The target is an octopus protein containing an immunoglobulin subtype domain. Its site is formed mostly by β-strands, which present aromatic, aliphatic and polar side chains to a 66-residue minibinder.

Target sequence: MIPCSYITVNEGTWHSFRLSTKLLLLLTMMMMMMKSPYTSATIEMEILPREGFTFEEHEAINISCRSNLSNPDSFVLIRNGTKIVHMEYDKISNYFKAIKDTNNFQCYAYKQANFFEFSCTKMNLTCDDATSYICSVNNTYDSSPKTIPAKSS

Starting binder sequence: MKDKEFFIELTAEDYADLMEWFELLNKAKSPEEKEKLKRAFKYFRSGSPEGRKLFKKLLKEFKKEQ

Backbone model:
């Protein structure tokens, strides 16, 4: 006689289906937690002077990029599609270090409790500086592009 | 001095001094004032605590002259 033992086996299969569904929901929730704010970054850029620069009045521009990442290890500034600054965190010196020529930009890192800011200043302005900029952090998170005009005084 | 320059992590005070310098440089009216500020910035660029202290001192002196 098989009847009760066979039914018990089918019961186990039904439980397996239920457990698989709950496991899938748990994995989905875990993936959502992994996609939480900890895995995303916002990169916001500010360019000064806000209205643009004139060669007669302004000696410098400043481009600052603020990241909500706790410990960024790479910073890139892109001018008109060209990488003009590339800095990497150097654990030996505990400083950000330029990997290549910085094209007359001087960049510094400033850490606050809830953001990291990279601030770059360039003197000796040229027409090439009146263009669009993007900053990129950890080679993954890009700012929206911003443009600074050169104006007549 | 190409690719060997350190870019330091600033304190809040150093960052404020840097941003004040930037504003002063763009507001300066004479070539002499602009040159003073550019020379002062060379000490900040040195990356040393001594350089940043001298930079701050030079900014204070510049503001007194204004």
């Amino acid at each position: 006689m098989i009847p009760c033992s066979y039914i018990t086996v089918n019961e186990g299969t039904w439980h397996s289906f239920r457990l698989s569904t709950k496991l899938l929901l748990l994995l989905t929730m875990m993936m959502m937690m992994m996609k939480s704010p900890y895995t995303s970054a916002t990169i916001e850029m500010e360019i000064l002077p806000r209205e643009g620069f004139t060669f007669e009045e302004h000696e410098a521009i400043n481009i600052s990029c603020r990241s909500n990442l706790s410990n960024p290890d790479s910073f890139v500034l892109i001018r008109n599609g060209t990488k003009i600054v590339h800095m990497e965190y150097d654990k030996i010196s505990n400083y950000f270090k330029a990997i290549k020529d910085t094209n007359n930009f001087q960049c510094y890192a400033y850490k606050q409790a809830n953001f990291f800011e990279f601030s770059c200043t360039k003197m000796n302005l040229t027409c090439d500086d009146a263009t669009s900029y993007i900053c990129s952090v950890n080679n993954t998170y890009d700012s929206s592009p911003k443009t600074i005009p050169a104006k007549s005084s | 001095m190409k690719d060997k320059e350190f870019f330091i992590e600033l304190t809040a005070e150093d960052y404020a001094d840097l941003m004040e310098w930037f504003e002063l440089l763009n507001k300066a009216k004479s070539p002499e004032e602009k040159e003073k500020l550019k020379r002062a910035f060379k000490y900040f660029r040195s990356g040393s605590p001594e350089g940043r202290k001298l930079f701050k001192k030079l900014l204070k002196e510049f503001k007194k002259e204004q």

All structures and binding effects here are model predictions, and experiments might show something different. Each trial alters the parent sequence, the best design so far, and its changes are kept only if the variant scores above that parent.

## Trial 1: Position 6

The binder receives glutamine in place of Phe6, a loop residue resting on target Tyr95. The variant scores level with the parent sequence. Gln6 still meets Tyr95 and also reaches target Lys97, so a ring seems unnecessary here. The backbone hydrogen bond from binder Ile8 to target Ala109 disappears without evident cost.

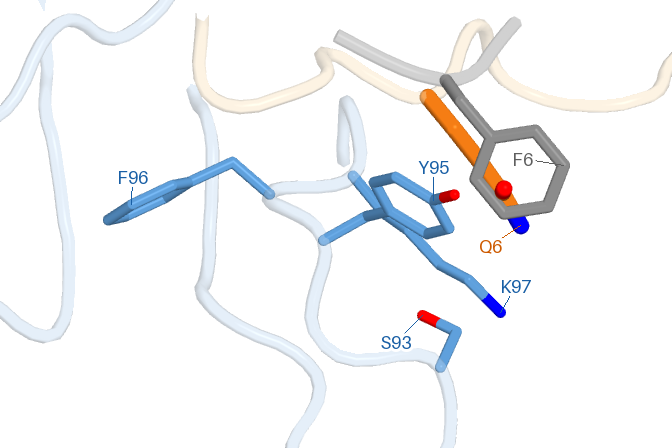
Glutamine in place of Phe6 near target Tyr95 and Lys97, with the old side chain gray, the new one orange and target residues blue. Dashes in these pictures mark polar contacts in a single prediction; the text goes by what most predictions agree on, which may be fewer bonds.

## Trial 2: Positions 8 and 9

The loop takes valine in place of Ile8 and lysine in place of Glu9. Ile8 contacts target Tyr95 and bonds to the Ala109 backbone, while Glu9 grazes Ala109, Lys111 and Phe116. The predicted effect is negative. Both new residues make only glancing contact. Losing the hold of Ile8 may be responsible, though the charge reversal could contribute.

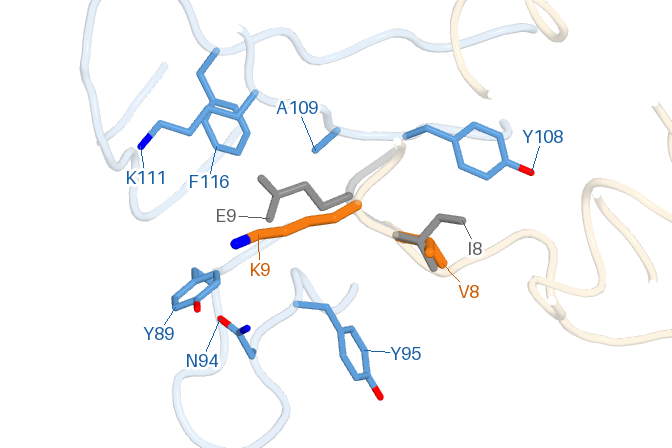
Valine and lysine in place of Ile8 and Glu9, near target Tyr95, Ala109 and Phe116.

## Trial 3: Positions 6 and 22

This trial puts tyrosine in place of Phe6, beside target Tyr95, and valine in place of Phe22, which extends from the first helix over target Leu48, Ala60, Ile61 and Asn62. The design scores far below its parent. Tyr6 keeps its partner, but Val22 retains only Asn62, suggesting that valine is too short to cover this largely nonpolar patch.

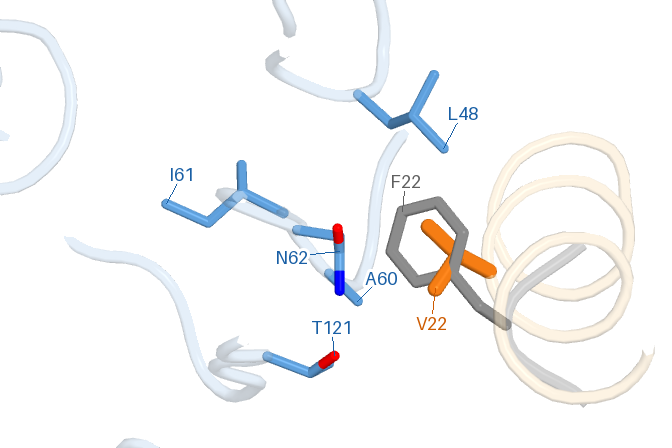
Valine in place of Phe22, with target Leu48, Ala60, Ile61 and Asn62.

## Trial 4: Position 38

The second helix receives proline in place of Lys38, which forms a salt bridge with target Glu59 and leans on Met123. The predicted effect is strongly negative. Pro38 touches target His58 instead, and binder Asn26 loses its hydrogen bond to the Glu59 backbone. Both the missing charge and proline's tendency to distort helices probably matter.

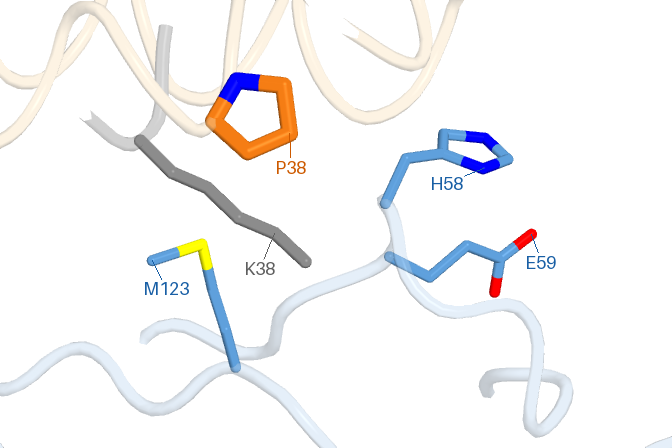
Proline in place of Lys38, near target His58, Glu59 and Met123.

## Trial 5: Positions 9 and 11

The changes are isoleucine in place of Glu9 and serine in place of Thr11. Glu9 only skims target Ala109, Lys111 and Phe116, and Thr11 brushes Tyr110. This variant scores above the parent sequence and replaces it. Ile9 settles against target Phe96, Ala109 and Phe116, while Ser11 stays peripheral. A hydrophobic side chain plausibly suits these rings better than a carboxylate, although neither change is tested alone.

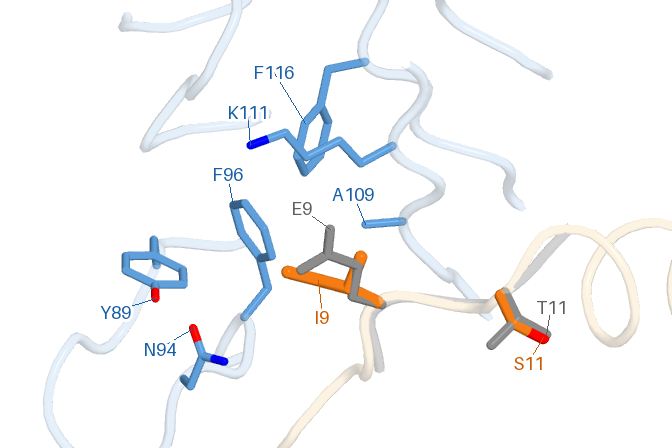
Isoleucine and serine in place of Glu9 and Thr11, with target Phe96, Ala109 and Phe116.

## Trial 6: Positions 18 and 21

The first helix takes alanine in place of Leu18, which contacts target Tyr108, and tyrosine in place of Trp21, which covers target Thr121 and Met123. The result falls far below the parent. The binder cannot be placed reliably, so its new contacts are unknown. Shrinking neighboring hydrophobic residues together may remove too much of the helix's contact surface.

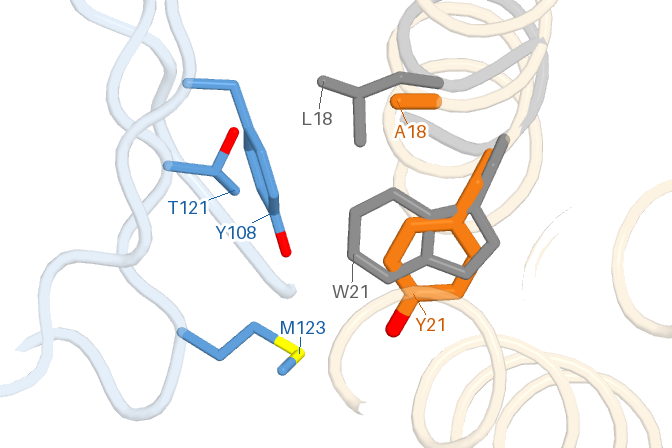
Alanine and tyrosine in place of Leu18 and Trp21, overlaid on the parent's pose beside target Tyr108, Thr121 and Met123.

## Trial 7: Positions 18 and 23

Arginine in place of Leu18, the neighbor of target Tyr108, accompanies glutamine in place of Glu23, which has no stable partner. The predicted effect is neutral. Arg18 stays against Tyr108 and forms hydrogen bonds with target Asn62, Ser119, Thr121 and the Gln106 backbone, while Gln23 grazes Leu48. The cost of burying a charge may offset the new bonds.

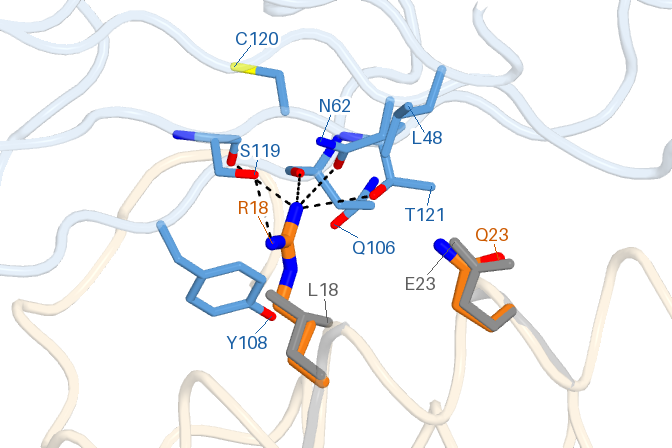
Arginine and glutamine in place of Leu18 and Glu23, with target Leu48, Asn62, Tyr108 and Ser119.

## Trial 8: Positions 5 and 22

Here the binder has arginine in place of Glu5, a loop residue paired through its backbone with target Ala98, and leucine in place of Phe22, which spans target Leu48, Ala60, Ile61, Asn62 and Thr121. It scores below the parent. Arg5 adds hydrogen bonds to the target backbone, but Leu22 misses Ile61 and Thr121. Incomplete coverage of that patch is the likelier cause.

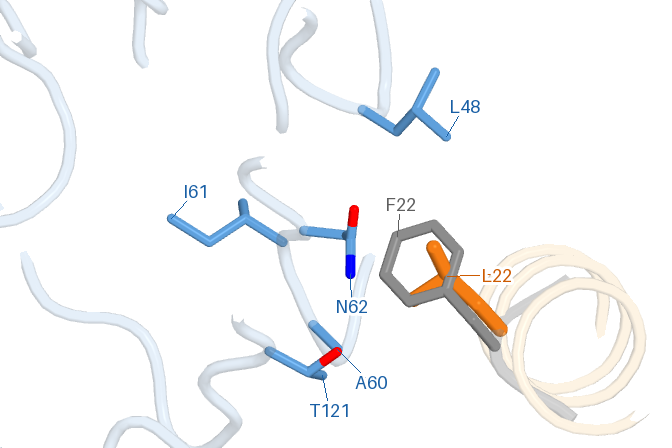
Leucine in place of Phe22, among target Leu48, Ile61, Asn62 and Thr121.

## Trial 9: Positions 6 and 8

The loop receives alanine in place of Phe6, which now touches target Tyr95 and Lys97, and leucine in place of Ile8, which touches Tyr95 and Tyr108. The prediction hardly moves. Both new residues still reach Tyr95, and Leu8 preserves the backbone bond to target Ala109, which together appear sufficient.

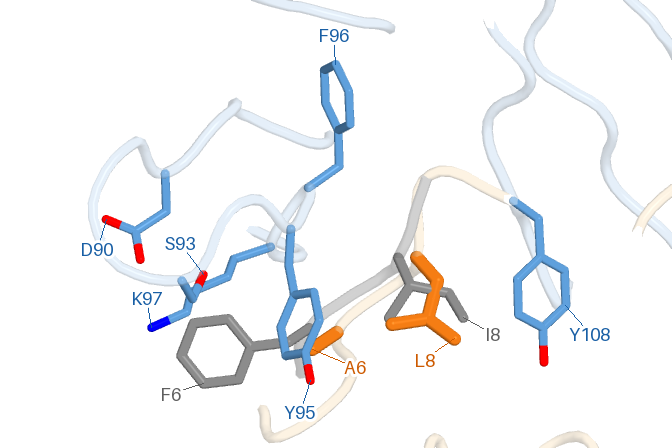
Alanine and leucine in place of Phe6 and Ile8, near target Tyr95, Lys97 and Tyr108.

## Trial 10: Positions 8 and 12

Valine in place of Ile8, which lies against target Tyr95 and Tyr108, is paired with valine in place of Ala12, a first-helix residue on target Tyr110. The predicted effect is negative. Val12 keeps its contact, whereas Val8 retains the backbone bond but no longer rests on either tyrosine. As in trial 2, valine may be too short at position 8, though neither trial isolates it.

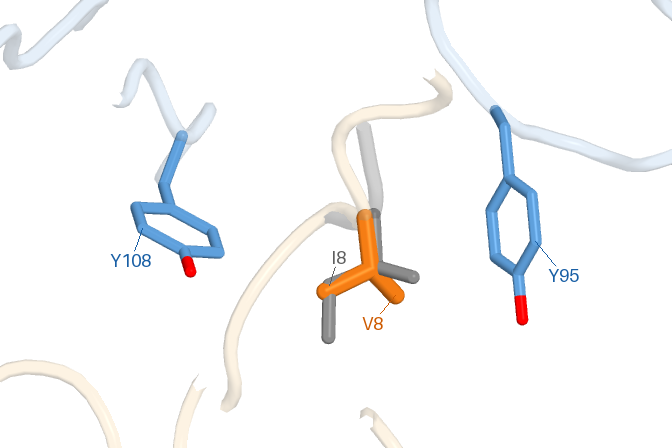
Valine in place of Ile8, with target Tyr95 and Tyr108.

## Trial 11: Position 2

Near the binder's amino terminus, tyrosine goes in place of Lys2, which makes no lasting contact. Variant and parent score alike. Tyr2 reaches target Asp101, but a contact at the chain's end may be too exposed to matter.

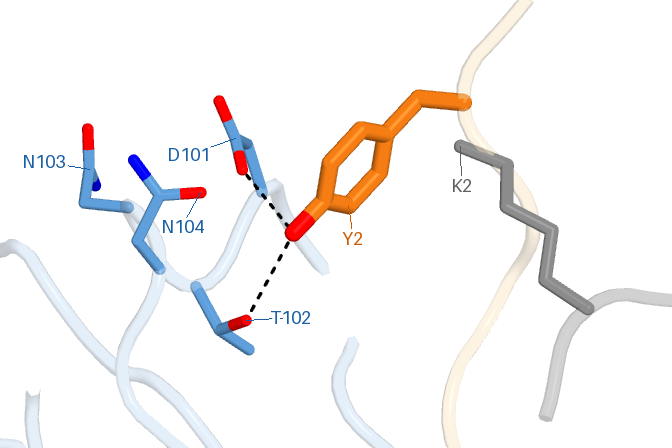
Tyrosine in place of Lys2 near target Asp101 and Thr102, with the old binder overlaid on the new pose.

## Trial 12: Position 5

The change is tyrosine in place of Glu5, whose backbone pairs with target Ala98. No clear effect is predicted. Tyr5 keeps that bond and lies against Ala98, while binder Phe7 loses touch with the same residue, so one contact may simply replace another.

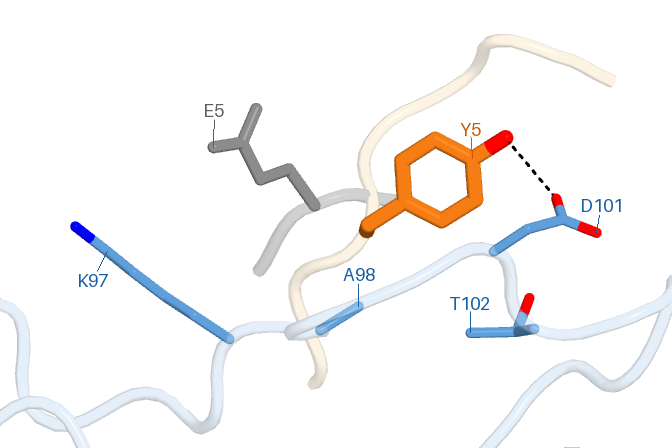
Tyrosine in place of Glu5, beside target Lys97, Ala98 and Thr102.

## Trial 13: Positions 4 and 22

This variant carries methionine in place of Lys4, a loop residue that brushes target Gln106, and isoleucine in place of Phe22, over the target patch around Ala60. It scores far below the parent. Met4 remains marginal, and Ile22 holds only target Asn62. The resemblance to valine in trial 3 suggests that β-branched residues, with less reach and a lower preference for helices, substitute poorly for this ring.

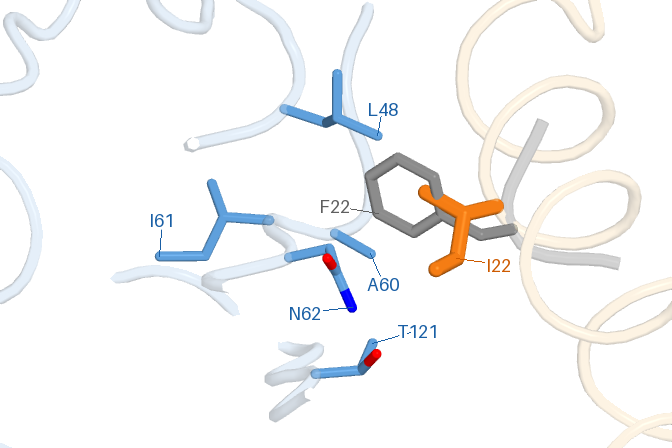
Isoleucine in place of Phe22, with target Leu48, Ala60, Ile61 and Asn62.

## Trial 14: Position 44

The second helix takes alanine in place of Phe44, which sits against target Tyr108. The change has a negative predicted effect. The Ala44 backbone forms a hydrogen bond with Tyr108, but this apparently cannot make up for the lost contact between rings.

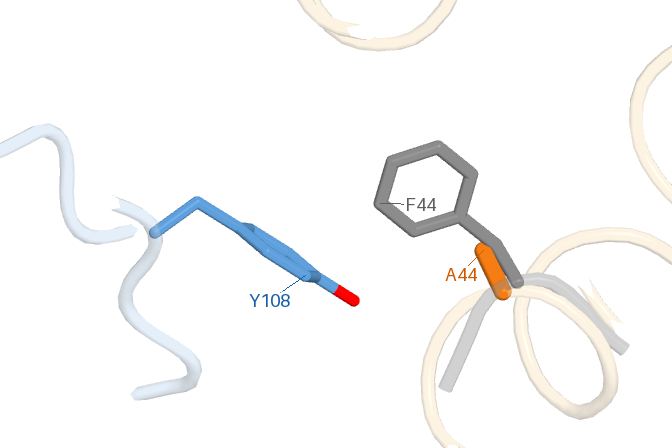
Alanine in place of Phe44, beside target Tyr108.

## Trial 15: Position 23

Aspartate goes in place of Glu23, a first-helix residue with no regular partner on the target. The outcome is essentially unchanged. Asp23 is equally unengaged and carries the same charge, which probably explains the indifference.

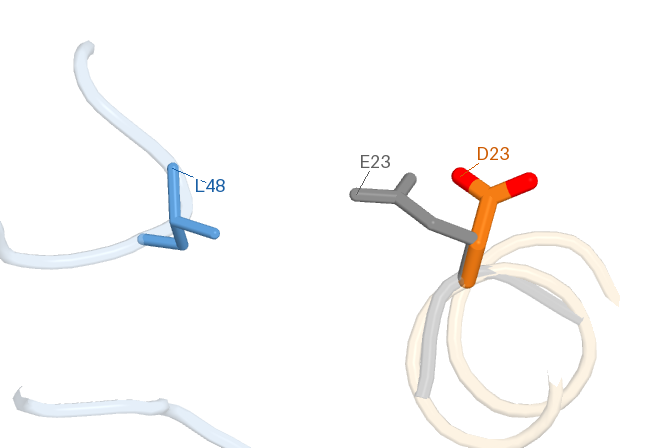
Aspartate in place of Glu23, with target Leu48.

## Trial 16: Position 7

The loop receives alanine in place of Phe7, which touches target Met87, Phe96, Ala98, Thr102 and Cys107 and bonds to the Phe96 backbone. The predicted effect is positive, and this variant becomes the parent sequence. Ala7 keeps the bond, stays against Met87 and Cys107, and gains target Tyr108, while binder Glu5 reaches Thr102. The smaller side chain may let the loop seat more comfortably along the strands.

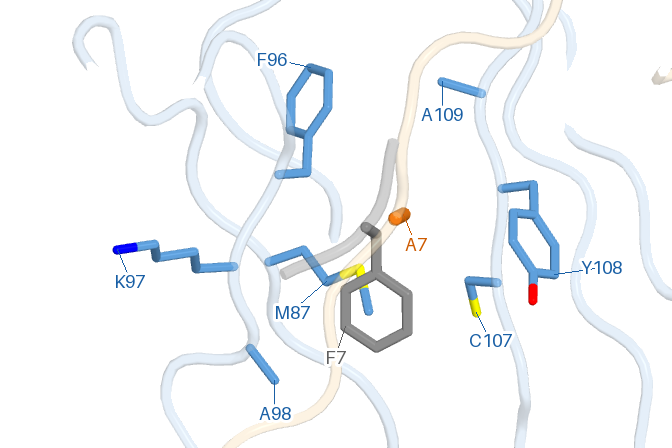
Alanine in place of Phe7, among target Met87, Phe96, Cys107 and Tyr108.

## Trial 17: Positions 2 and 18

Tyrosine appears both in place of the unengaged Lys2 and in place of Leu18, which rests on target Tyr108. The design scores on a par with its parent. Tyr2 finds no stable partner, while Tyr18 keeps Tyr108 and forms hydrogen bonds with target Asn62, Ser119 and Thr121. As with arginine, these bonds may only repay the cost of displacing water.

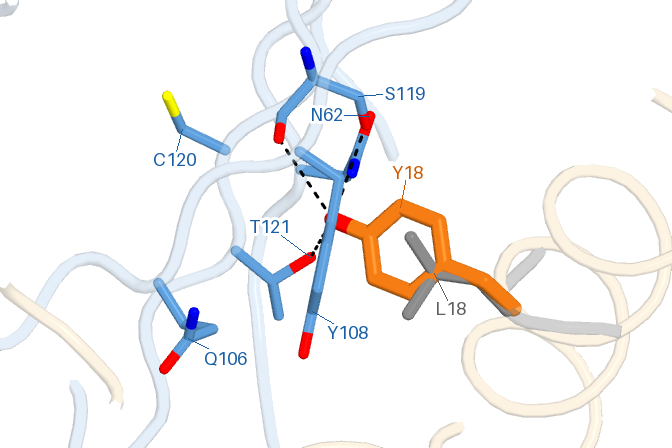
Tyrosine in place of Leu18, with target Asn62, Tyr108, Ser119 and Thr121.

## Trial 18: Positions 6 and 11

The changes are leucine in place of Phe6, on target Tyr95, and aspartate in place of Ser11, which skims target Tyr110. Their predicted effect is negligible. Leu6 meets Tyr95 and Lys97, and Asp11 stays at the margin. Both positions seem tolerant, even though binder Tyr15 and Arg45 lose hydrogen bonds to the target.

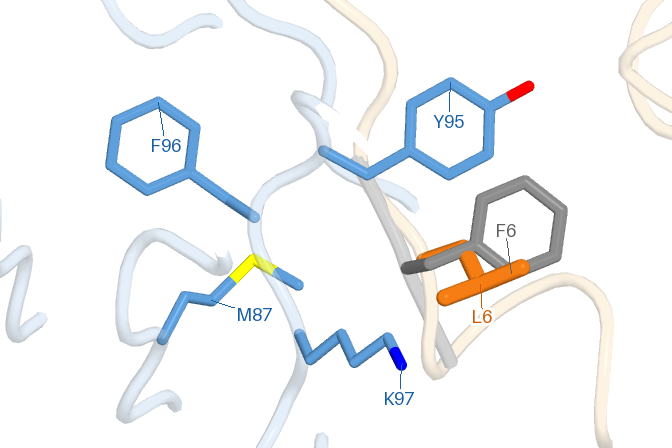
Leucine in place of Phe6, near target Tyr95 and Lys97.

## Trial 19: Position 10

The loop takes phenylalanine in place of Leu10, which contacts target Tyr108 and bonds to the Ala109 backbone. The variant scores far below the parent. Phe10 preserves both interactions, so its own contacts do not explain the drop. Binder Ala7 and Ile9 lose target Cys107 and Phe96 respectively, hinting that the larger ring displaces the loop.

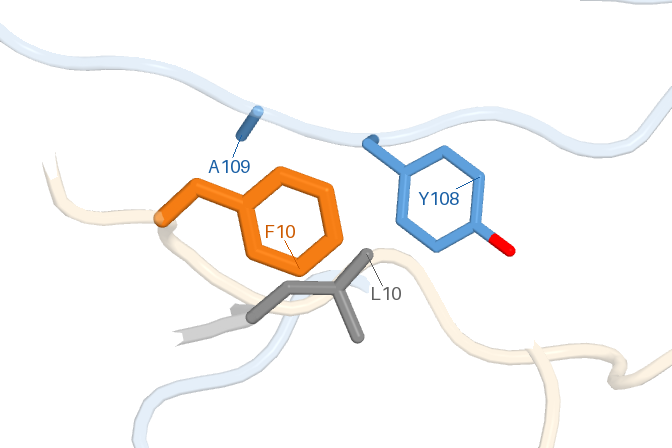
Phenylalanine in place of Leu10, beside target Tyr108 and Ala109.

## The resulting design

The best design overall comes from trial 16. It scores above the starting binder and has a confidently predicted interface, with alanine in place of Phe7, isoleucine in place of Glu9 and serine in place of Thr11.

Final binder sequence: MKDKEFAIILSAEDYADLMEWFELLNKAKSPEEKEKLKRAFKYFRSGSPEGRKLFKKLLKEFKKEQ

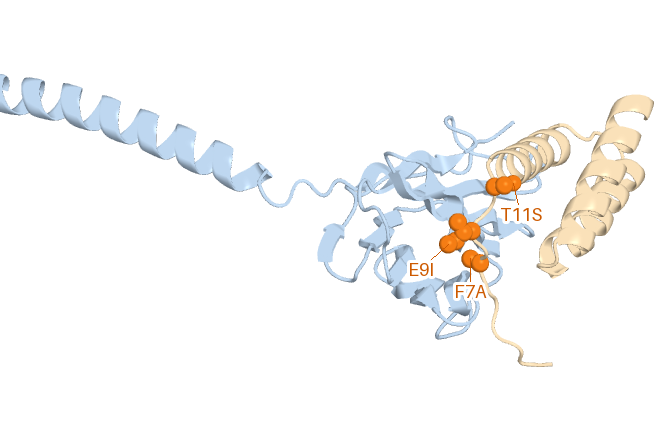
The whole final complex, with the target pale blue, the binder pale orange and side chains that differ from the start as orange spheres.

The predictions favor a binder loop whose backbone pairs with target Phe96, Ala98 and Ala109, with side chains sized to fit. That means alanine at position 7, isoleucine or leucine at 8, probably a hydrophobic residue at 9, and leucine rather than phenylalanine at 10.

On the binder's helices, they favor phenylalanine at 22 over the target patch around Ala60, phenylalanine at 44 against target Tyr108, and lysine at 38 beside target Glu59. Bulk at 18 and 21 appears important when the two are taken together, although 18 accepts long polar side chains. Positions 2, 5, 6, 11 and 23 look permissive, and extra hydrogen bonds alone promise no gain in predicted binding. The changes to avoid are aliphatic replacements at 22, especially β-branched ones, proline at 38, alanine at 44, phenylalanine at 10, shrinking 18 and 21 together, and probably valine at 8.